# A nanobody against a molybdopterin converting factor

A phenylalanine sits in the tail of this target, just after a pair of prolines and just before the closing serine and glycines. The protein is a molybdopterin converting factor from an unclassified Flavihumibacter (possibly one domain of it), and the binder was a nanobody. All structures and outcomes here came from computation, and no affinity was measured.

Target: MNSEINIMVFGQLAELTGSTSVRVNLPEDTESLKKLLLQQFPVLVNYNFIIAVDKRTITENSNLYEGATIAILPPFSGG

Starting nanobody: QVQLVETGGGLVQAGGSLRLSCAASGNTSGIQAMGWYRQAPGKQRELVAAIYSGNFDIYADSVQGRFTISRDNAKNAVYLQMNSLTPEDTAVYFCNAAAPSSTSPRGYYHYWGQGTQVTVSS

Modelled complex:
Amino acid sequence: MNSEINIMVFGQLAELTGSTSVRVNLPEDTESLKKLLLQQFPVLVNYNFIIAVDKRTITENSNLYEGATIAILPPFSGG
Amino acid sequence: QVQLVETGGGLVQAGGSLRLSCAASGNTSGIQAMGWYRQAPGKQRELVAAIYSGNFDIYADSVQGRFTISRDNAKNAVYLQMNSLTPEDTAVYFCNAAAPSSTSPRGYYHYWGQGTQVTVSS
Repeated sequence: MNSEINIMVFGQLAELTGSTSVRVNLPEDTESLKKLLLQQFPVLVNYNFIIAVDKRTITENSNLYEGATIAILPPFSGG
Repeated sequence: QVQLVETGGGLVQAGGSLRLSCAASGNTSGIQAMGWYRQAPGKQRELVAAIYSGNFDIYADSVQGRFTISRDNAKNAVYLQMNSLTPEDTAVYFCNAAAPSSTSPRGYYHYWGQGTQVTVSS
């Protein structure tokens, strides 16, 4: 069985995904995670979002591992 | 609208601690996140820490393990406990609140405080 991870979803992003929690197969890194999320929720292509891993903001591609706490969060946008 | 007022800034020796406070007033019902940003002279403003619903907190990599954000929902206030400070933490710290934008369904509106100076001497 492939490892699945839980992605916490906050703010307006939860309305777009339909849930505050999304499960995906564990990807190799955060760039792969972005691709998986866009495949599963195409509506996200029109939104910027922040990825946090273990409660730290990600500024560059980062490896993921089983047991990581992962969240997608609204970024700095709007007026 | 929303007003944010920061307190707690000041001068501190390296290795020391400070606690910043930010109180929100006005129409706060739409706020989905509150947090702290900082801007050092000649640098871009950067996220330091934010706290979302359910007290989910996040941190910039540079402060992880040293800073803790917390929230008092009854007072509409957020706090930043800053430990193990270094001169690189010297900046103006701004409180921020984020709410969904009424003029953009894809965006958020950000409210900003006036900022509070934190200076860490060696």

Both chains are numbered sequentially, without an antibody numbering scheme. That phenylalanine, the target's F76, initially lay against the binder's framework residues Y37 and L47 and its CDR3 residue H110. CDR2 covered a nonpolar patch formed by the target's M8, F10, A71 and L73, while binder D57 and D61 made salt bridges with target K55 and R56. Each variant was built on, and compared with, the best design so far, called the parent.

## CDR2 and the nonpolar patch

Y52->R + F56->V + Y59->H + H110->V was a predicted loss. The variant could not be placed confidently on the target. In the parent, binder Y52 touched the target's F10, L73 and P74 and hydrogen bonded to the P74 backbone, with binder F56 covering the patch beside it. Binder Y59 made a backbone hydrogen bond with target K55, and H110 lay by the tail. Trading broad rings for a charge and a small side chain probably suited the patch poorly, though no substitution was tested alone.

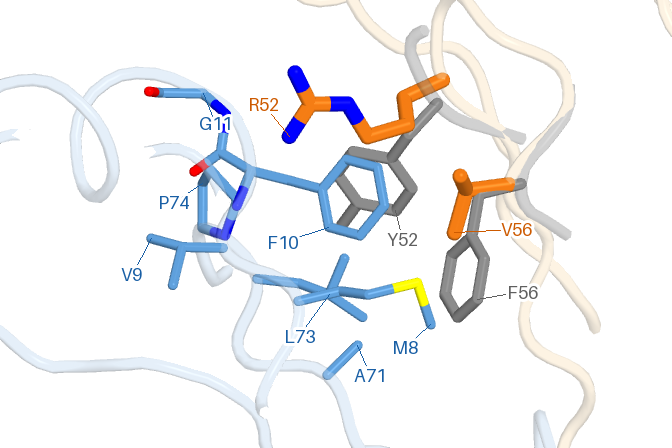
Y52->R and F56->V laid onto the parent's pose near target M8, F10, L73 and P74, with old side chains in gray, new ones in orange and target residues in blue. Here and below, any dashes link polar atoms that lie close in one sampled model; the text counts only contacts that most of the models share.

The calculation disfavored Y52->I + I58->K, and again found no reliable binding geometry. Isoleucine at binder position 52 kept nonpolar character but lacked tyrosine's reach and hydroxyl. Binder I58 had rested against the target's K55, T57 and L73, so lysine there may have brought like charges together.

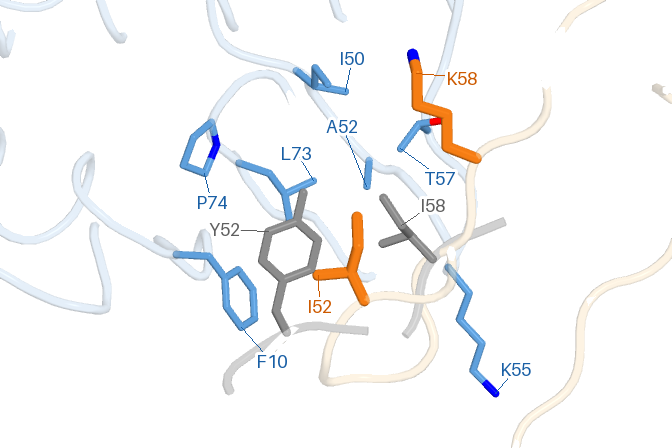
Y52->I and I58->K with target F10, K55, T57, L73 and P74.

## Around the target's tail

N96->E, at the base of CDR3, was a predicted gain. The binder's asparagine had made no consistent contact, whereas glutamate lay against target F76 and hydrogen bonded to the S77 backbone. Binder H110 gave up its own bond to that backbone, and binder L47 lost touch with F76. The longer side chain apparently brought a good acceptor within reach of the tail, where backbone groups were available for bonding. E96 was carried forward.

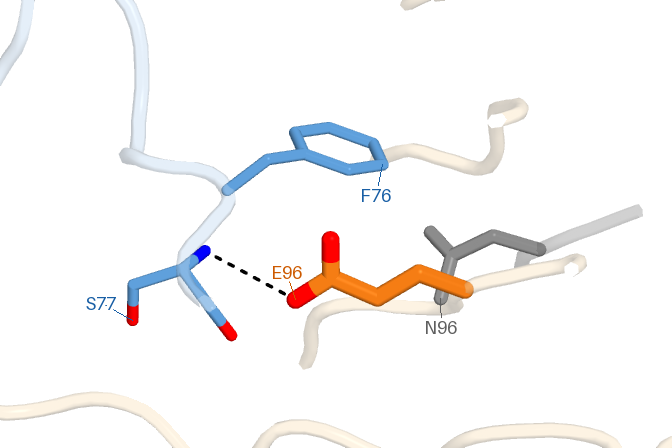
N96->E beside target F76 and S77.

A50->F, in CDR2, was predicted to be harmful. The binder's alanine had touched target F76, and with phenylalanine the complex had no dependable pose. The likely explanation was crowding: a small side chain left room for the target's ring, and a second ring competed for that space.

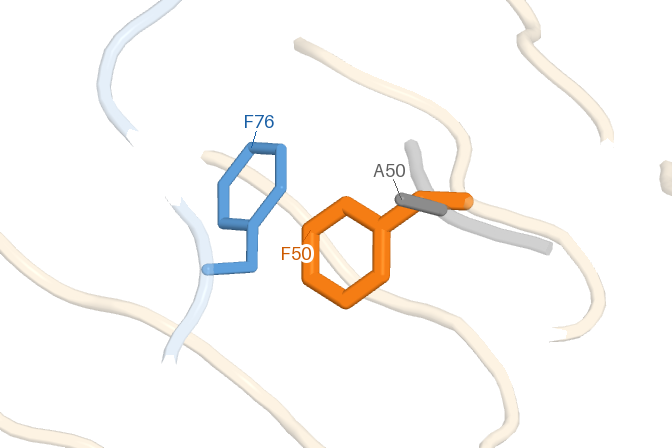
A50->F next to target F76.

## CDR3 between the helix and the tail

P100->R + H110->Y brought a large predicted gain. Binder R100 retained proline's contact with target Q12 and added a salt bridge to E15, on the same helix. Where histidine had touched only target F76, binder Y110 spread across P75, F76 and S77 and hydrogen bonded to the P75 backbone. Binder Q32 also gained a hydrogen bond to target Q12. Either the charge pairing or the larger ring could have driven the result, and both entered the parent.

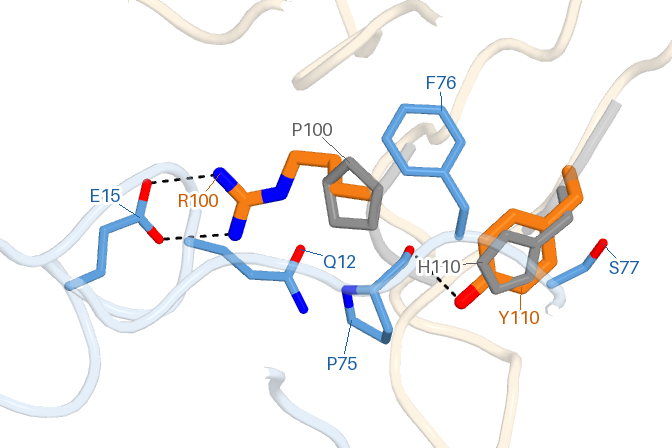
H110->Y and P100->R with target Q12, E15, P75, F76 and S77.

The predicted effect of A98->L + R106->Y was positive. Binder A98 had reached only target F76, while leucine also met P74 and P75, plausibly filling space against the nonpolar proline rings. At binder position 106, arginine's contact with target N48 gave way to tyrosine's contact with Y47. Binder Y59 added a backbone hydrogen bond with target T57, although binder Y52 slipped away from F10. Both substitutions were kept, with the credit undivided.

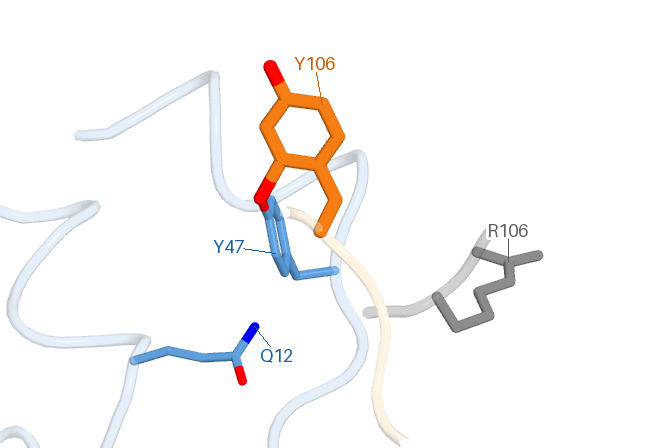
R106->Y near target Q12 and Y47, with the old binder laid onto the new pose.

## Across the three loops

A33->I + F56->N + Y59->R + L98->T was strongly disfavored by the calculation. No trustworthy pose emerged. Binder A33 had touched target F76, so isoleucine may have crowded it. Asparagine and threonine put smaller, polar groups where binder F56 and L98 had covered nonpolar surface. Binder Y59 had bonded through its backbone, which made the cost of arginine harder to judge.

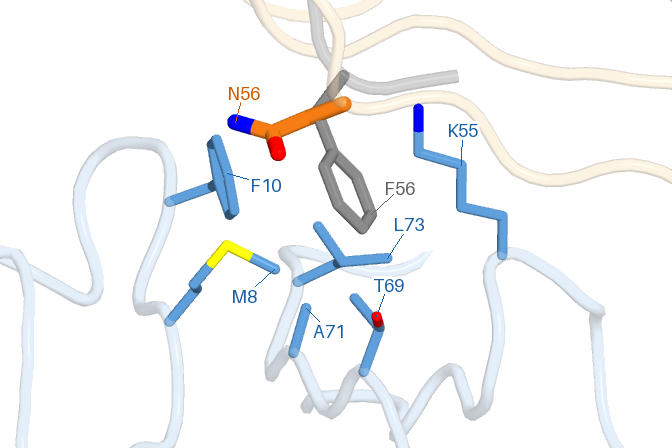
F56->N laid onto the parent's pose by target M8, F10, K55, A71 and L73.

Q32->D, in CDR1, was predicted to be harmless but no help, and the parent stayed. The binder's glutamine had touched target G11 and hydrogen bonded to both the side chain and backbone of Q12. The shorter aspartate only grazed these residues. Binder Y108 picked up a bond to the Q12 backbone while losing one to target N48, so neighbors may have compensated. Hydrogen bonds visible in a model can be dispensable.

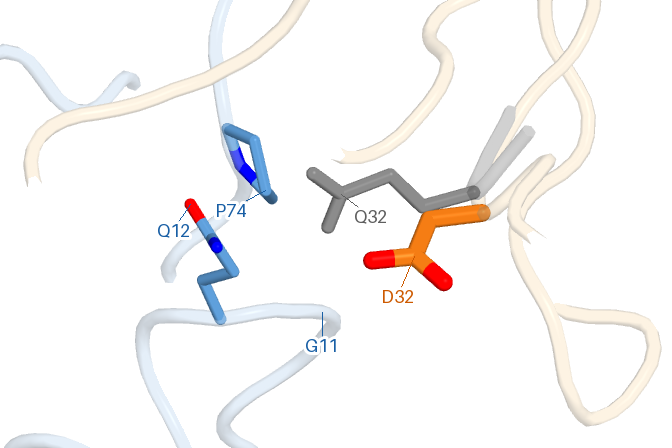
Q32->D near target G11, Q12 and P74.

Y52->R + F56->R + I58->W + L98->K was expected to hurt badly. The model could not settle on a complex. Positive charges replaced binder side chains that had covered the target's nonpolar patch and its P74 to F76 stretch, and bulky tryptophan replaced isoleucine beside target K55 and T57. Burying those charges, one of them close to K55, was probably costly.

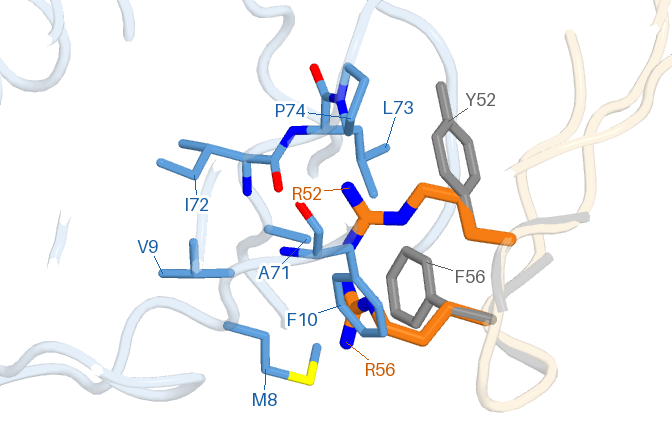
F56->R and Y52->R laid onto the parent's pose over target M8, F10, A71, L73 and P74.

## Hydroxyls and aromatic rings

Y52->F + Y59->F + E96->Q + Y108->F gave a large predicted loss. Here the pose survived, and the rings kept much of their contact, but hydrogen bonds disappeared. Binder F52 could not bond to the target's P74 backbone, and F108 lacked tyrosine's bond to the N48 backbone. Binder Q96 held the target's S77 backbone but lost its side chain, along with F76. Backbone bonds from binder position 59 to target T57, and from binder Y37 to target G78, also went. Together, these changes suggested that shape alone was not enough.

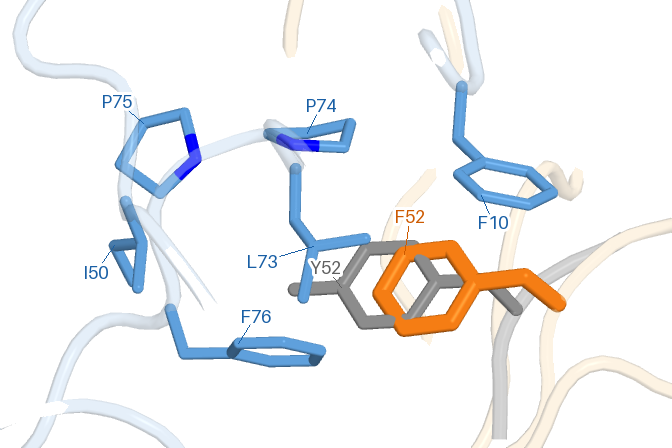
Y52->F among target F10, L73, P74 and F76.

Y52->N + Y110->F was predicted to be very harmful, and its placement on the target was uncertain. Asparagine was probably too short to replace binder Y52 against the target's L73, P74 and F76. Phenylalanine kept the ring at binder position 110 but removed the hydroxyl, at a position that had bonded to the target's P75 backbone.

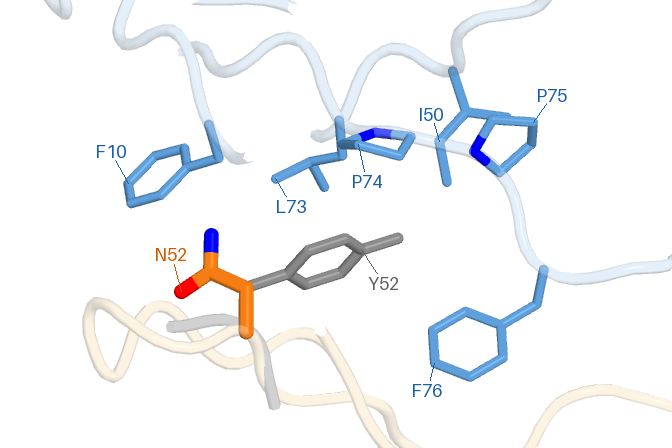
Y52->N laid onto the parent's pose near target F10, L73, P74 and F76.

The calculation favored Q32->D + F56->Y + I58->A + S104->I. Binder Y56 preserved the ring's coverage of the patch, touching target A52 in place of T69. Binder A58 only brushed the surface that isoleucine had covered, D32 again made little contact, and I104, like the serine before it, had no lasting partner. Elsewhere, binder E96 added a bond to the target's G78 backbone and binder Y106 reached E15. Since Q32->D alone had been neutral, the benefit probably involved the other substitutions, but the contacts did not reveal which. All four were carried forward.

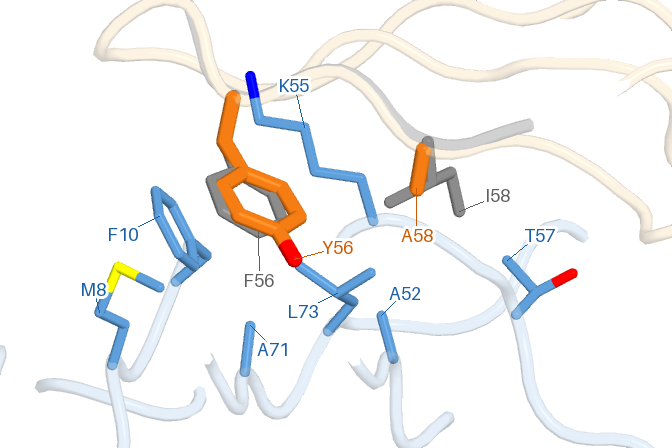
F56->Y and I58->A with target M8, F10, A52, K55, T57 and L73.

## CDR3 and its neighbors along the tail

E96->D + Y110->L was expected to hurt. Binder E96 had hydrogen bonded to the target's S77 side chain and to the S77 and G78 backbone, whereas aspartate merely touched F76. Binder L110 met target F76 and S77, but framework residues Y37 and W112 lost contact with the terminal glycines. Aspartate had the same charge as glutamate, yet seemed too short to hold the tail.

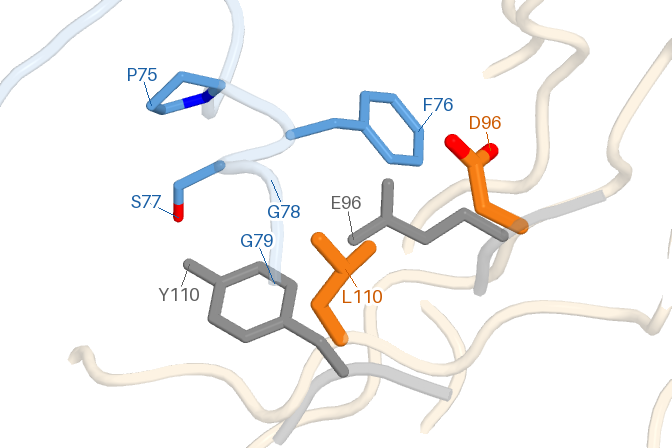
E96->D and Y110->L along target P75 to G79.

For D32->P + Y110->H, the predicted effect was negative. Binder P32 lost even aspartate's faint contact with target G11 and Q12. Binder H110 still touched target S77 and added F76, so the contacts offered little explanation. Proline may have constrained CDR1, or histidine may have been a poorer fit than tyrosine.

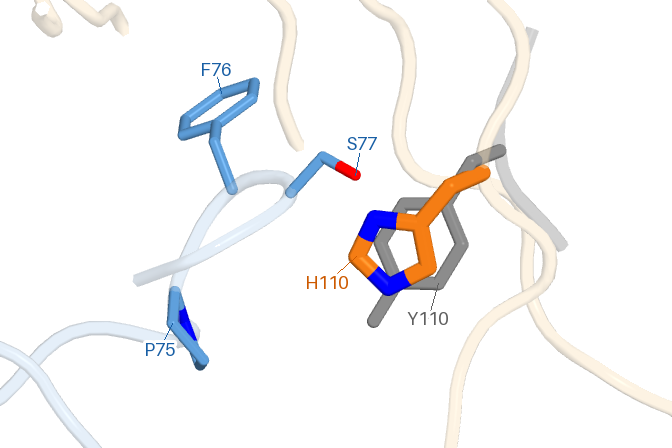
Y110->H beside target P75, F76 and S77.

Y108->P was disfavored by the calculation. The binder's tyrosine had spanned target Q12 and P74 and bonded to the Q12 backbone, while proline only skimmed Q12 and Y47. Binder Y106 also lost its contacts with the target's E15, L16 and Y47. This single substitution suggested that Y108 supported the surrounding loop, although the missing ring and proline's restricted backbone could each have contributed.

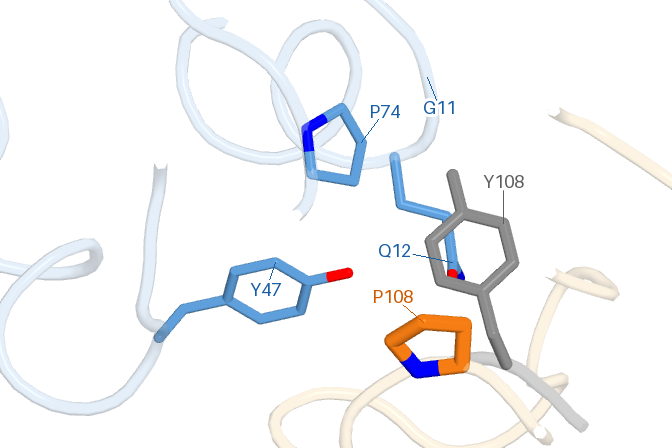
Y108->P near target G11, Q12, Y47 and P74.

A58->V + E96->N was a predicted loss. Binder V58 restored firmer contact with the target's K55, T57 and L73, but N96 made no stable contact, and binder Y37 and W112 again let go of the terminal glycines. Given the earlier benefit of N96->E alone, losing glutamate was the likelier cause.

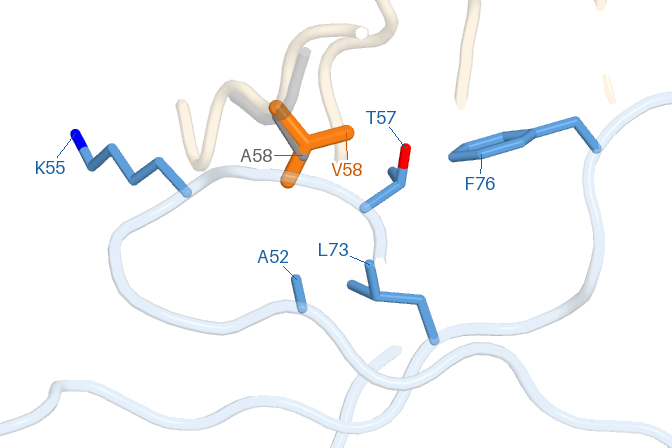
A58->V with target A52, K55, T57 and L73.

## What the predictions favor

The best design was the one produced by Q32->D + F56->Y + I58->A + S104->I, which also carried E96, L98, R100, Y106 and Y110. Its modelled interface was confident, and it represented a large predicted gain over the start.

Final nanobody: QVQLVETGGGLVQAGGSLRLSCAASGNTSGIDAMGWYRQAPGKQRELVAAIYSGNYDAYADSVQGRFTISRDNAKNAVYLQMNSLTPEDTAVYFCEALARSSTIPYGYYYYWGQGTQVTVSS

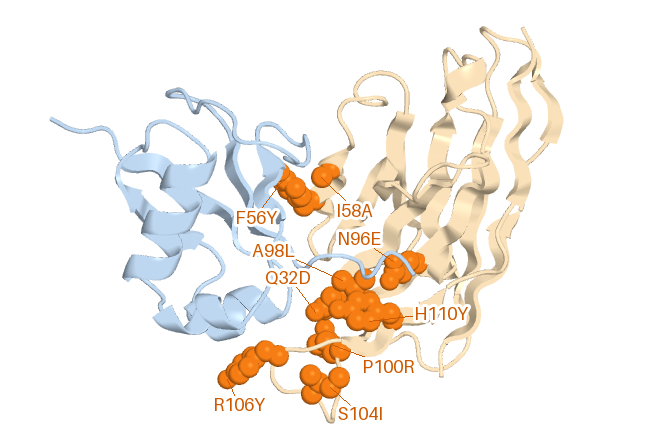
The final complex, with the target in pale blue, the binder in pale orange and side chains that differ from the start as orange spheres.

The predictions favor a binder that encloses the target's F76 and hydrogen bonds to the tail beyond it. Binder Y37, L47 and L98 lined that space, with small alanines at 33 and 50. The clearest support was for glutamate at binder position 96, room at 50, and tyrosine over proline at 108.

Over the target's nonpolar patch, the predictions favor tyrosine at binder position 52 and an aromatic ring at 56, though this evidence came from combined substitutions. So did the support for L98, R100, Y106 and Y110, and the R100 salt bridge was absent from the final model. Binder D57 and D61 still paired with target K55 and R56 but were never varied, while positions 32 and 58 tolerated little contact.

The calculations argue against bulk beside the target's F76, charged or small side chains over its nonpolar patch, a shorter side chain at binder position 96, and wholesale removal of the hydroxyls that reach the target's backbone.